# Reshaping a minibinder against a Sel1 repeat protein

The surface this binder covers on its target, a Sel1 repeat family protein from Bradyrhizobium, combines helices and loops. Aromatic and aliphatic side chains lie across it, interspersed with charged ones, and the 65-residue binder lays two helices against them.

Target sequence: MVMGQARFGTVQDLLQAYPMARYDIGKAEADKPSLDFLQEAADAGNWHQAVSFCAYLLPRRVAVAWGCRSLRRMFDHFDADDSRSLNFAETWVHQSDEQSRNKALAVGNANDPEQPATWLALAAGWSGGSVVPAEFAPVEAKPDQAARAVRAAVLIGLCRLSRDSRDRIMTTCLKDGIQLARGEPRPPR

Starting binder: MEERRKRKEKIYKFLQRMGKPIGILLMLVIKKIKDSDDDDAPFIRAYAKDLFEFYDKIAKVLEKS

In silico complex, binder last:
Amino acid sequence: MVMGQARFGTVQDLLQAYPMARYDIGKAEADKPSLDFLQEAADAGNWHQAVSFCAYLLPRRVAVAWGCRSLRRMFDHFDADDSRSLNFAETWVHQSDEQSRNKALAVGNANDPEQPATWLALAAGWSGGSVVPAEFAPVEAKPDQAARAVRAAVLIGLCRLSRDSRDRIMTTCLKDGIQLARGEPRPPR
Amino acid sequence: MEERRKRKEKIYKFLQRMGKPIGILLMLVIKKIKDSDDDDAPFIRAYAKDLFEFYDKIAKVLEKS
């Protein structure tokens, strides 16, 4: 599987691009192939490590899509605010234009960051362009901020899962992420 | 006077909205390394500096207007 959406060949490549990610992903062998690292963390049930690494490994748009799908696997119901967060994040995933990004950012800034869905709207909003109102000089988020937000969404969601369902749901979420990273199967757009 | 008050309130509200997510990101890292050895303080400081650098850049841009 050579044509995946994994951005980095090894853990070291990821950490060179995102030095602060080591604090999120924990102990890792630097020269290990990134797909092997992700697969092994998921197989071992190291959910925190696997989720963190997956969020950094995927391209921003794909990571946000993965985060949204993961939350929809975790929870059957979202209130009005959380539904808006997910819907605007997913709209940005599909449209990837400045208008959809700004709408996601506005919802993410307005909603409660203790809710996991808020973080996906923030992740979309932090994925390029200015994060301050247009009357001010533009400020872009740091390159790794979208990944940090996706990680936060999935980890906050994980903490809310019942013990009885956690391993099953997280296995499915990480299977999705690994399939995206490997690039197969590739769904139509 | 009212215009200046509204502008200051808008800036403060925006900074307040950005500060809470930054704090939560830091908390997620602290929880992960909370029980580590004596050397975790430099990691926490570096991570906090990185997160607040983004916040400080926003605050400086808003205050220059």

All structures and effects on binding described here are computed, and none has been tested experimentally. Each candidate is made from, and compared with, the best design so far, called the parent.

## The nonpolar contacts of both helices

The first candidate is Leu25Ile + Leu62Gly. In the parent, Leu25 of helix 1 rests against target Trp119 and Arg148, while Leu62 of helix 2 meets target Val132 and Phe136. Taken on its own, this pair appears to strongly disfavor predicted binding. No reliable bound arrangement emerges. Glycine removes a side chain and tends to destabilize helices, while isoleucine branches closer to the backbone, so either could be responsible.

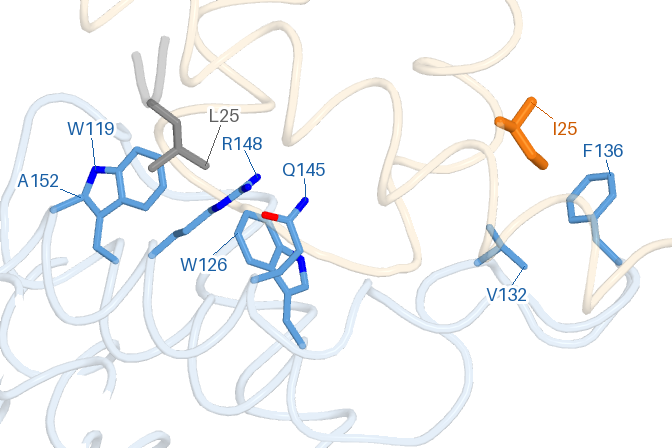
Leu25Ile overlaid on the parent's pose near target Trp119 and Arg148, with the old side chain gray, the new one orange and target residues blue. The close-ups each come from a single predicted structure, whose polar contacts are dashed; a bond that most other predictions lack is treated as absent in the text.

Phe43Ile + Phe54Asn replaces two rings on helix 2. Phe43 touches target Tyr23, and Phe54 lies against target Val131, Ala141 and Gln145. This variant is predicted to be far less able to bind, and its placement is uncertain. A small amide probably covers the Val131 patch poorly, though the isoleucine may also contribute.

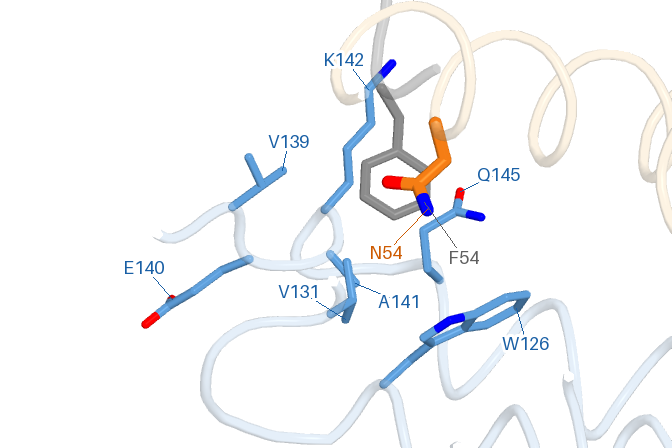
Phe54Asn with target Val131, Ala141 and Gln145.

In Tyr47Val + Lys57Leu, the original tyrosine contacts target Tyr23 and hydrogen-bonds to target Asp24, while the lysine leans on target Val139. When these substitutions are introduced, the modeled complex is much weaker. It has no dependable geometry to inspect, but valine lacks both the reach and the hydroxyl of tyrosine, which may account for part of the loss.

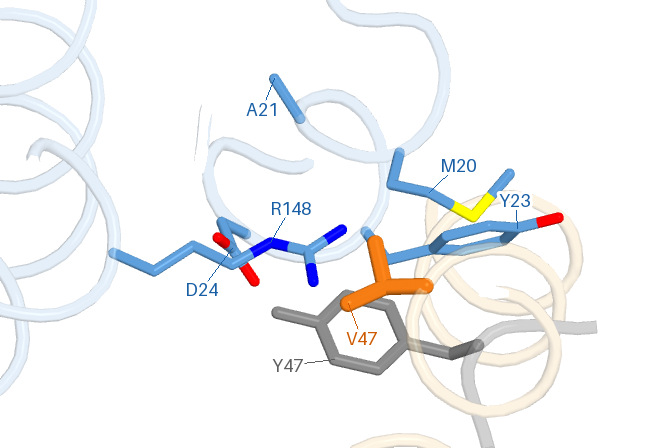
Tyr47Val overlaid on the parent's pose beside target Tyr23 and Asp24.

## Around the middle of helix 2

Next comes Phe14Met + Asp50Tyr. Phe14 covers target Val132 and Pro133, while Asp50 touches target Met20 and forms salt bridges with target Lys142 and Arg148. Together, the substitutions appear to heavily disfavor binding in the model, which cannot place the binder with confidence. Losing the charge pairing is a plausible cause, as is trading a flat ring for a flexible chain.

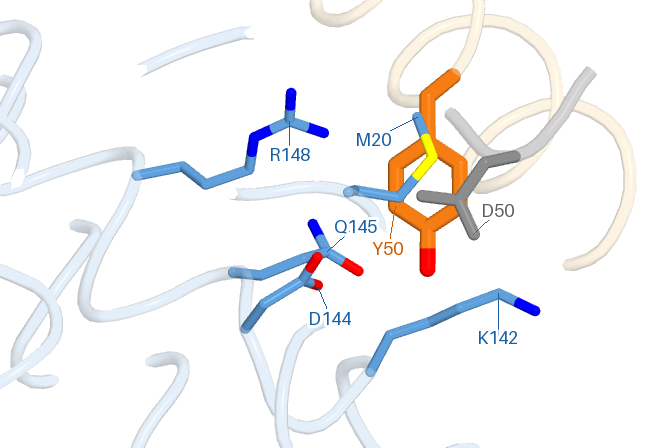
Asp50Tyr with target Met20, Lys142 and Arg148.

Phe43Trp + Lys57Leu alters the binder's contacts with target Tyr23 and Val139, respectively. The variant is expected to be much less able to bind, and its position is unresolved. Tryptophan may be too bulky here. However, both candidates containing Lys57Leu fare badly, which casts suspicion on the leucine without isolating it.

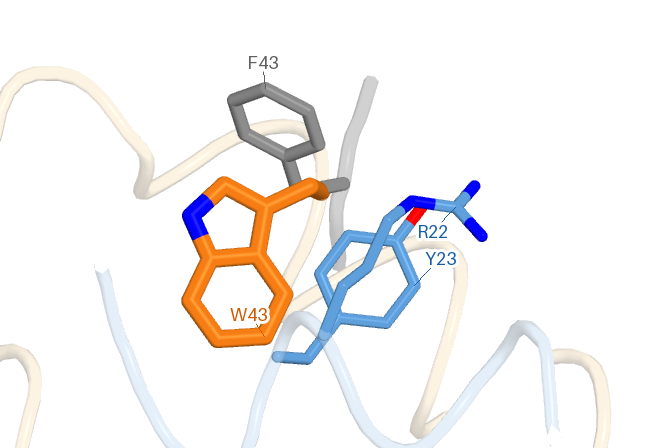
Phe43Trp beside target Arg22 and Tyr23.

Arg17Ser + Phe54Asp changes an arginine that only grazes target Asn109, along with the ring over target Val131. With this pair, the predicted complex is far weaker and no convincing pose is found. Placing a charge against a nonpolar patch is usually costly. As with asparagine, a small polar residue seems ill suited to position 54, although neither is tested alone.

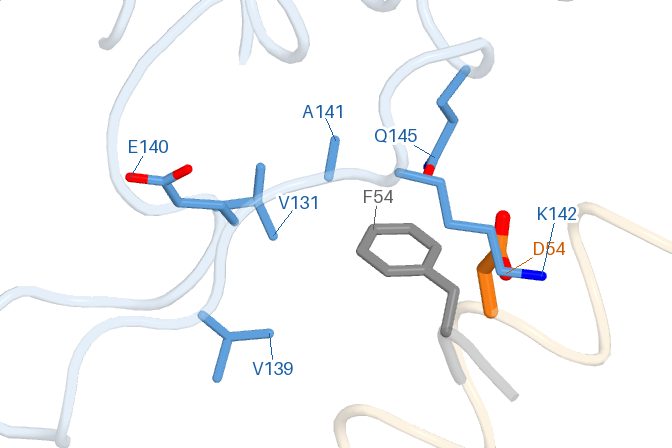
Phe54Asp with target Val131, Lys142 and Gln145.

## Beside target Trp119 and Tyr23

In Ile24Asn + Glu53Asp, the parent's isoleucine sits against target Pro113, Glu114 and Trp119, and its glutamate forms a salt bridge with target Lys142. This combination appears to sharply disfavor computed binding, leaving the bound arrangement undetermined. Asparagine probably suits the proline and tryptophan rings poorly, while aspartate keeps the charge but shortens its reach. The original binder remains the parent.

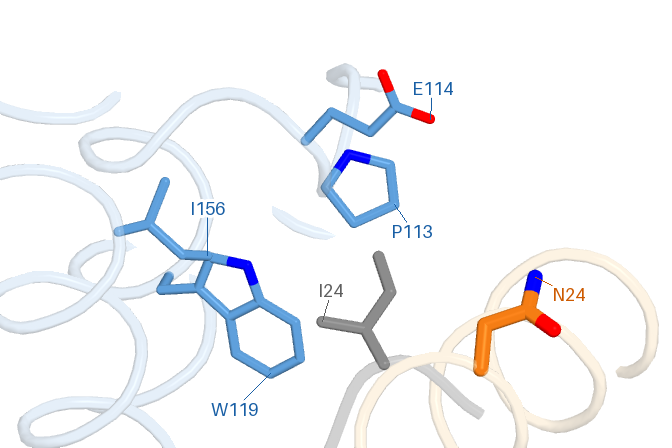
Ile24Asn overlaid on the parent's pose near target Pro113, Glu114 and Trp119.

Lys32Gln + Phe43Glu involves neighboring target residues. Lys32 touches target Asp24 and hydrogen-bonds to its backbone, while Phe43 meets target Tyr23. The variant is predicted to be better able to bind, and it becomes the parent. Gln32 keeps the contact without the hydrogen bond, Glu43 still touches target Tyr23, and binder Val29 now reaches that ring too. A small shift in seating may help, but the contacts do not clearly explain the gain or assign it to either substitution.

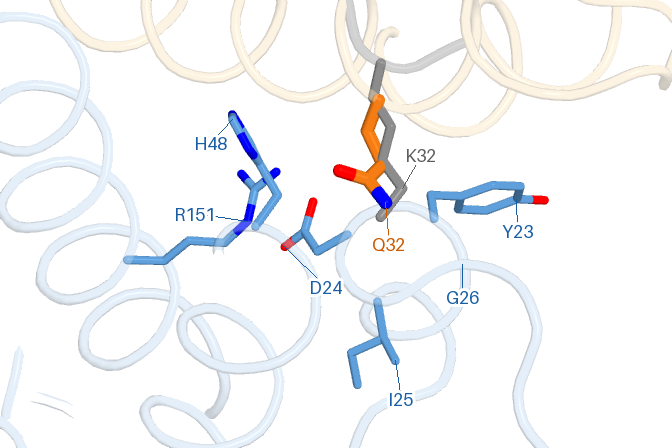
Lys32Gln with target Tyr23 and Asp24.

Leu28Phe + Ser65Lys changes a leucine touching target Ala152 and the terminal serine beside target Phe136. When both are introduced, the modeled complex is weaker. Phe28 extends its reach to target Leu155 and Ile156, and binder Val61 picks up target Phe136. However, Lys65 makes no lasting contact, and Val29 loses target Tyr23. The larger ring may displace helix 1, so touching more residues need not mean fitting better.

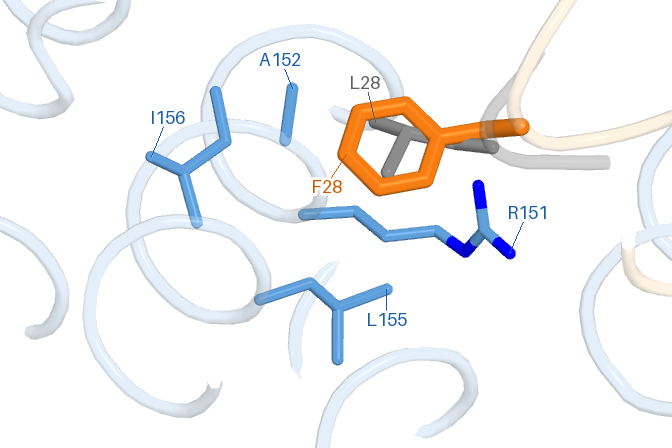
Leu28Phe with target Ala152, Leu155 and Ile156.

Arg17Tyr + Tyr47Gln revisits the light contact with target Asn109 and the ring against target Tyr23 and Asp24. The pair appears to disfavor predicted binding. Tyr17 still only brushes the target. Gln47 keeps target Tyr23 and hydrogen-bonds to target Arg148 and the backbone of target Met20, but abandons target Asp24. Binder Val29 and Lys20 also lose contact with target Tyr23 and Glu114, respectively. The new hydrogen bonds may not repay the loss of the ring, in keeping with the valine candidate.

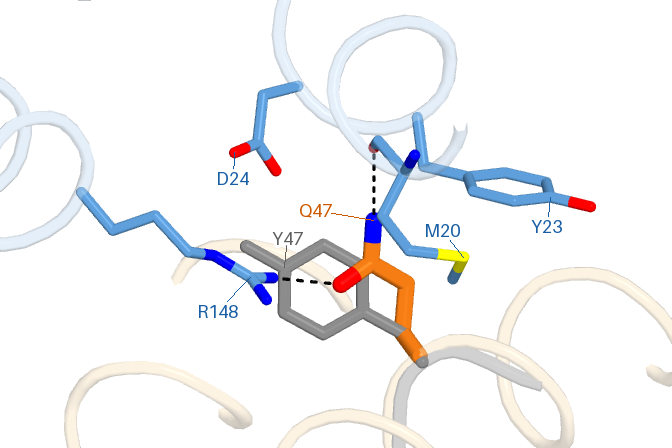
Tyr47Gln with target Met20, Tyr23, Asp24 and Arg148.

## Along helix 1 and the interface rim

In Arg7Leu + Glu43Arg, the outgoing residues touch target Phe136 and Tyr23, respectively. This variant is expected to be about as able to bind as the parent, which is retained. Both replacements keep those contacts. Position 43 accepts a charge reversal here, suggesting that the length of the side chain lying along the ring matters more than its charge.

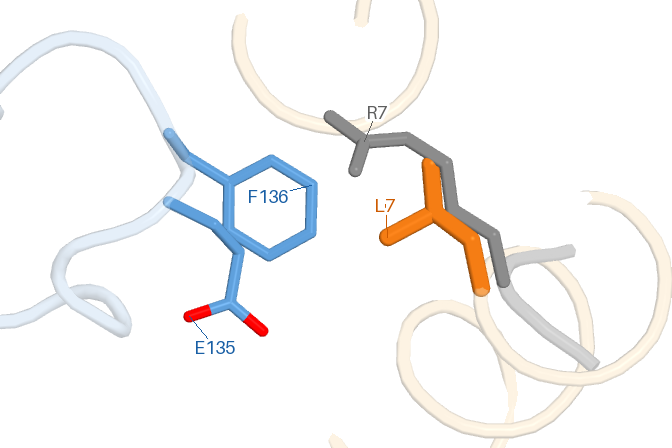
Arg7Leu beside target Glu135 and Phe136.

Lys20Arg + Pro21Tyr changes adjacent residues. Lys20 forms salt bridges with target Asp112 and Glu114, and both it and Pro21 touch target Pro113, with Pro21 also meeting target Trp119. With these substitutions, the predicted complex is much tighter, and the candidate becomes the parent.

Tyr21 lies against target Pro113, Trp119, Leu122 and Trp126 and hydrogen-bonds to target Asn109. Arg20 keeps target Asp112 and Pro113 but releases target Glu114. The unchanged Arg17 now hydrogen-bonds to the backbone of target Asn109 and Asn111. On helix 2, Glu53 loses its salt bridge, Asp50 its backbone hydrogen bond to target Lys142, and Phe54 its contact with target Ala141. Tyrosine probably fills a nonpolar hollow, and removing proline may steady the helix, though the arginine's share cannot be separated.

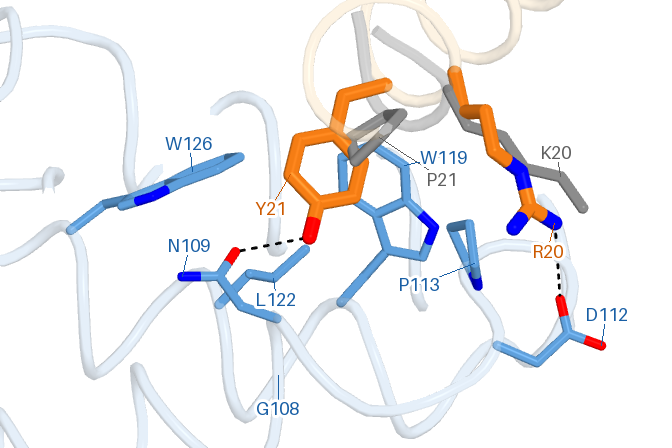
Lys20Arg + Pro21Tyr with target Asn109, Asp112, Pro113, Trp119, Leu122 and Trp126.

Ile24Val + Ser65Gln alters an isoleucine against target Pro113 and Trp119 and the serine against target Phe136. The pair appears to be roughly binding-neutral in the model and is not carried forward. Val24 keeps only target Trp119, while Gln65 retains its contact and adds a hydrogen bond to the backbone of target Ala137. The effects may be small or may cancel. Unlike asparagine, valine preserves the nonpolar character of position 24.

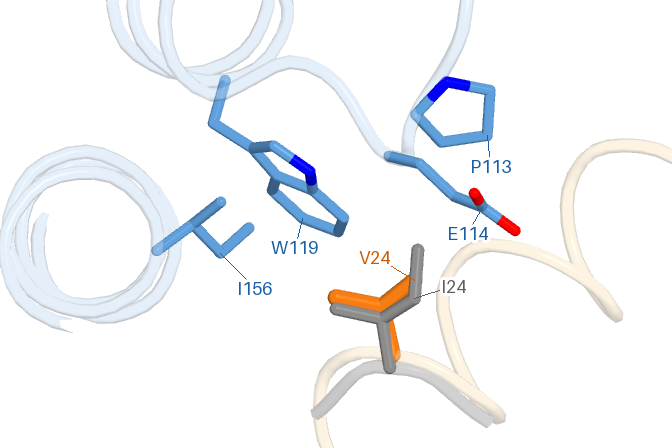
Ile24Val with target Pro113 and Trp119.

## The ends of the helices

Asp35Ile + Ser36Glu changes two residues at the end of helix 1, neither in steady contact with the target. The variant is predicted to be about as able to bind, so the parent stays. Ile35 reaches target His48, and Glu36 touches target Gly26 and hydrogen-bonds to the backbone of target Lys27. Such peripheral contacts may gain little because they compete with water.

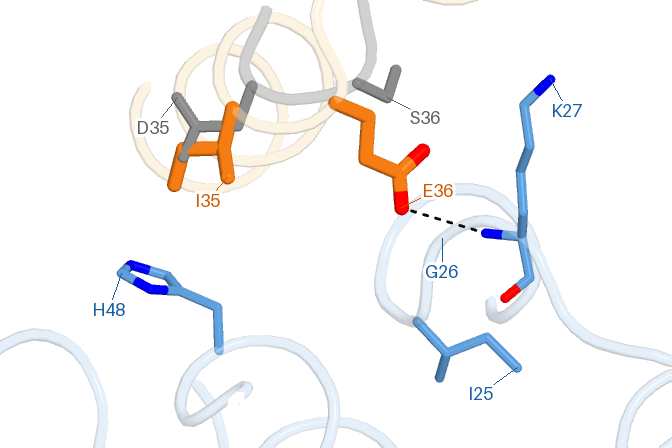
Asp35Ile + Ser36Glu with target Gly26, Lys27 and His48.

In Ile58Trp + Leu62Val, the parent's isoleucine touches target Val132 and Val139, and its leucine touches target Val132 and Phe136. When this pair is introduced, the computed complex is far weaker, and it is set aside. Trp58 adds target Val131, but Val62 loses target Val132. Binder Phe54 also loses target Val131 and Val139, and Gln32 leaves target Asp24. Tryptophan may crowd out the phenylalanine, while valine, like glycine earlier, may be too short at position 62.

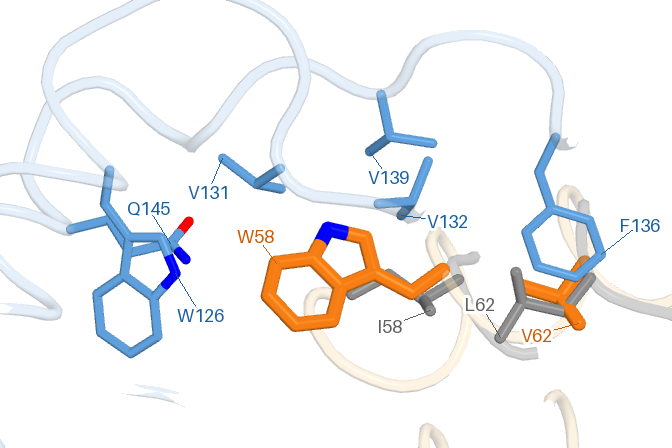
Ile58Trp + Leu62Val with target Val131, Val132, Phe136 and Val139.

## The interface as a whole

The best design carries Lys20Arg + Pro21Tyr + Lys32Gln + Phe43Glu. It is predicted to bind far better than the starting design, with a confidently modeled interface.

Final binder: MEERRKRKEKIYKFLQRMGRYIGILLMLVIKQIKDSDDDDAPEIRAYAKDLFEFYDKIAKVLEKS

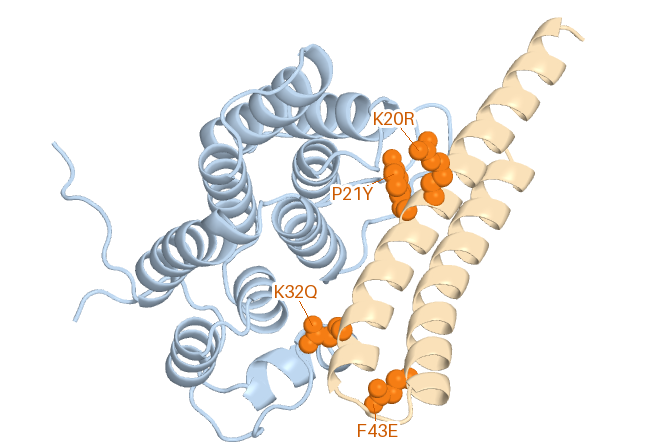
The final complex, with the target pale blue, the binder pale orange and side chains that differ from the start as orange spheres.

Because substitutions come in pairs, preferences at single positions are inferences. On helix 1, the predictions favor tyrosine at 21, against target Trp119, Leu122 and Trp126, with aliphatic residues at 24, 25 and 28. Arginines at 17 and 20 supply polar contacts to the target stretch from Asn109 to Asp112, and Phe14 covers target Val132 and Pro133.

On helix 2, they favor keeping Tyr47 at target Tyr23 and Asp24, and Asp50 paired with target Lys142 and Arg148. Phe54, Lys57, Ile58 and Leu62 fit the target loop from Val131 to Val139. Position 43 accepts a long charged residue of either sign, with glutamine at 32.

The predictions argue against small polar residues at binder positions 24 and 54, shorter side chains at 47 and 62, and bulky rings at 28, 50 and 58. Extra contacts at the rim bring no clear predicted benefit, so this target seems to reward filling its nonpolar surface without displacing side chains that already fit.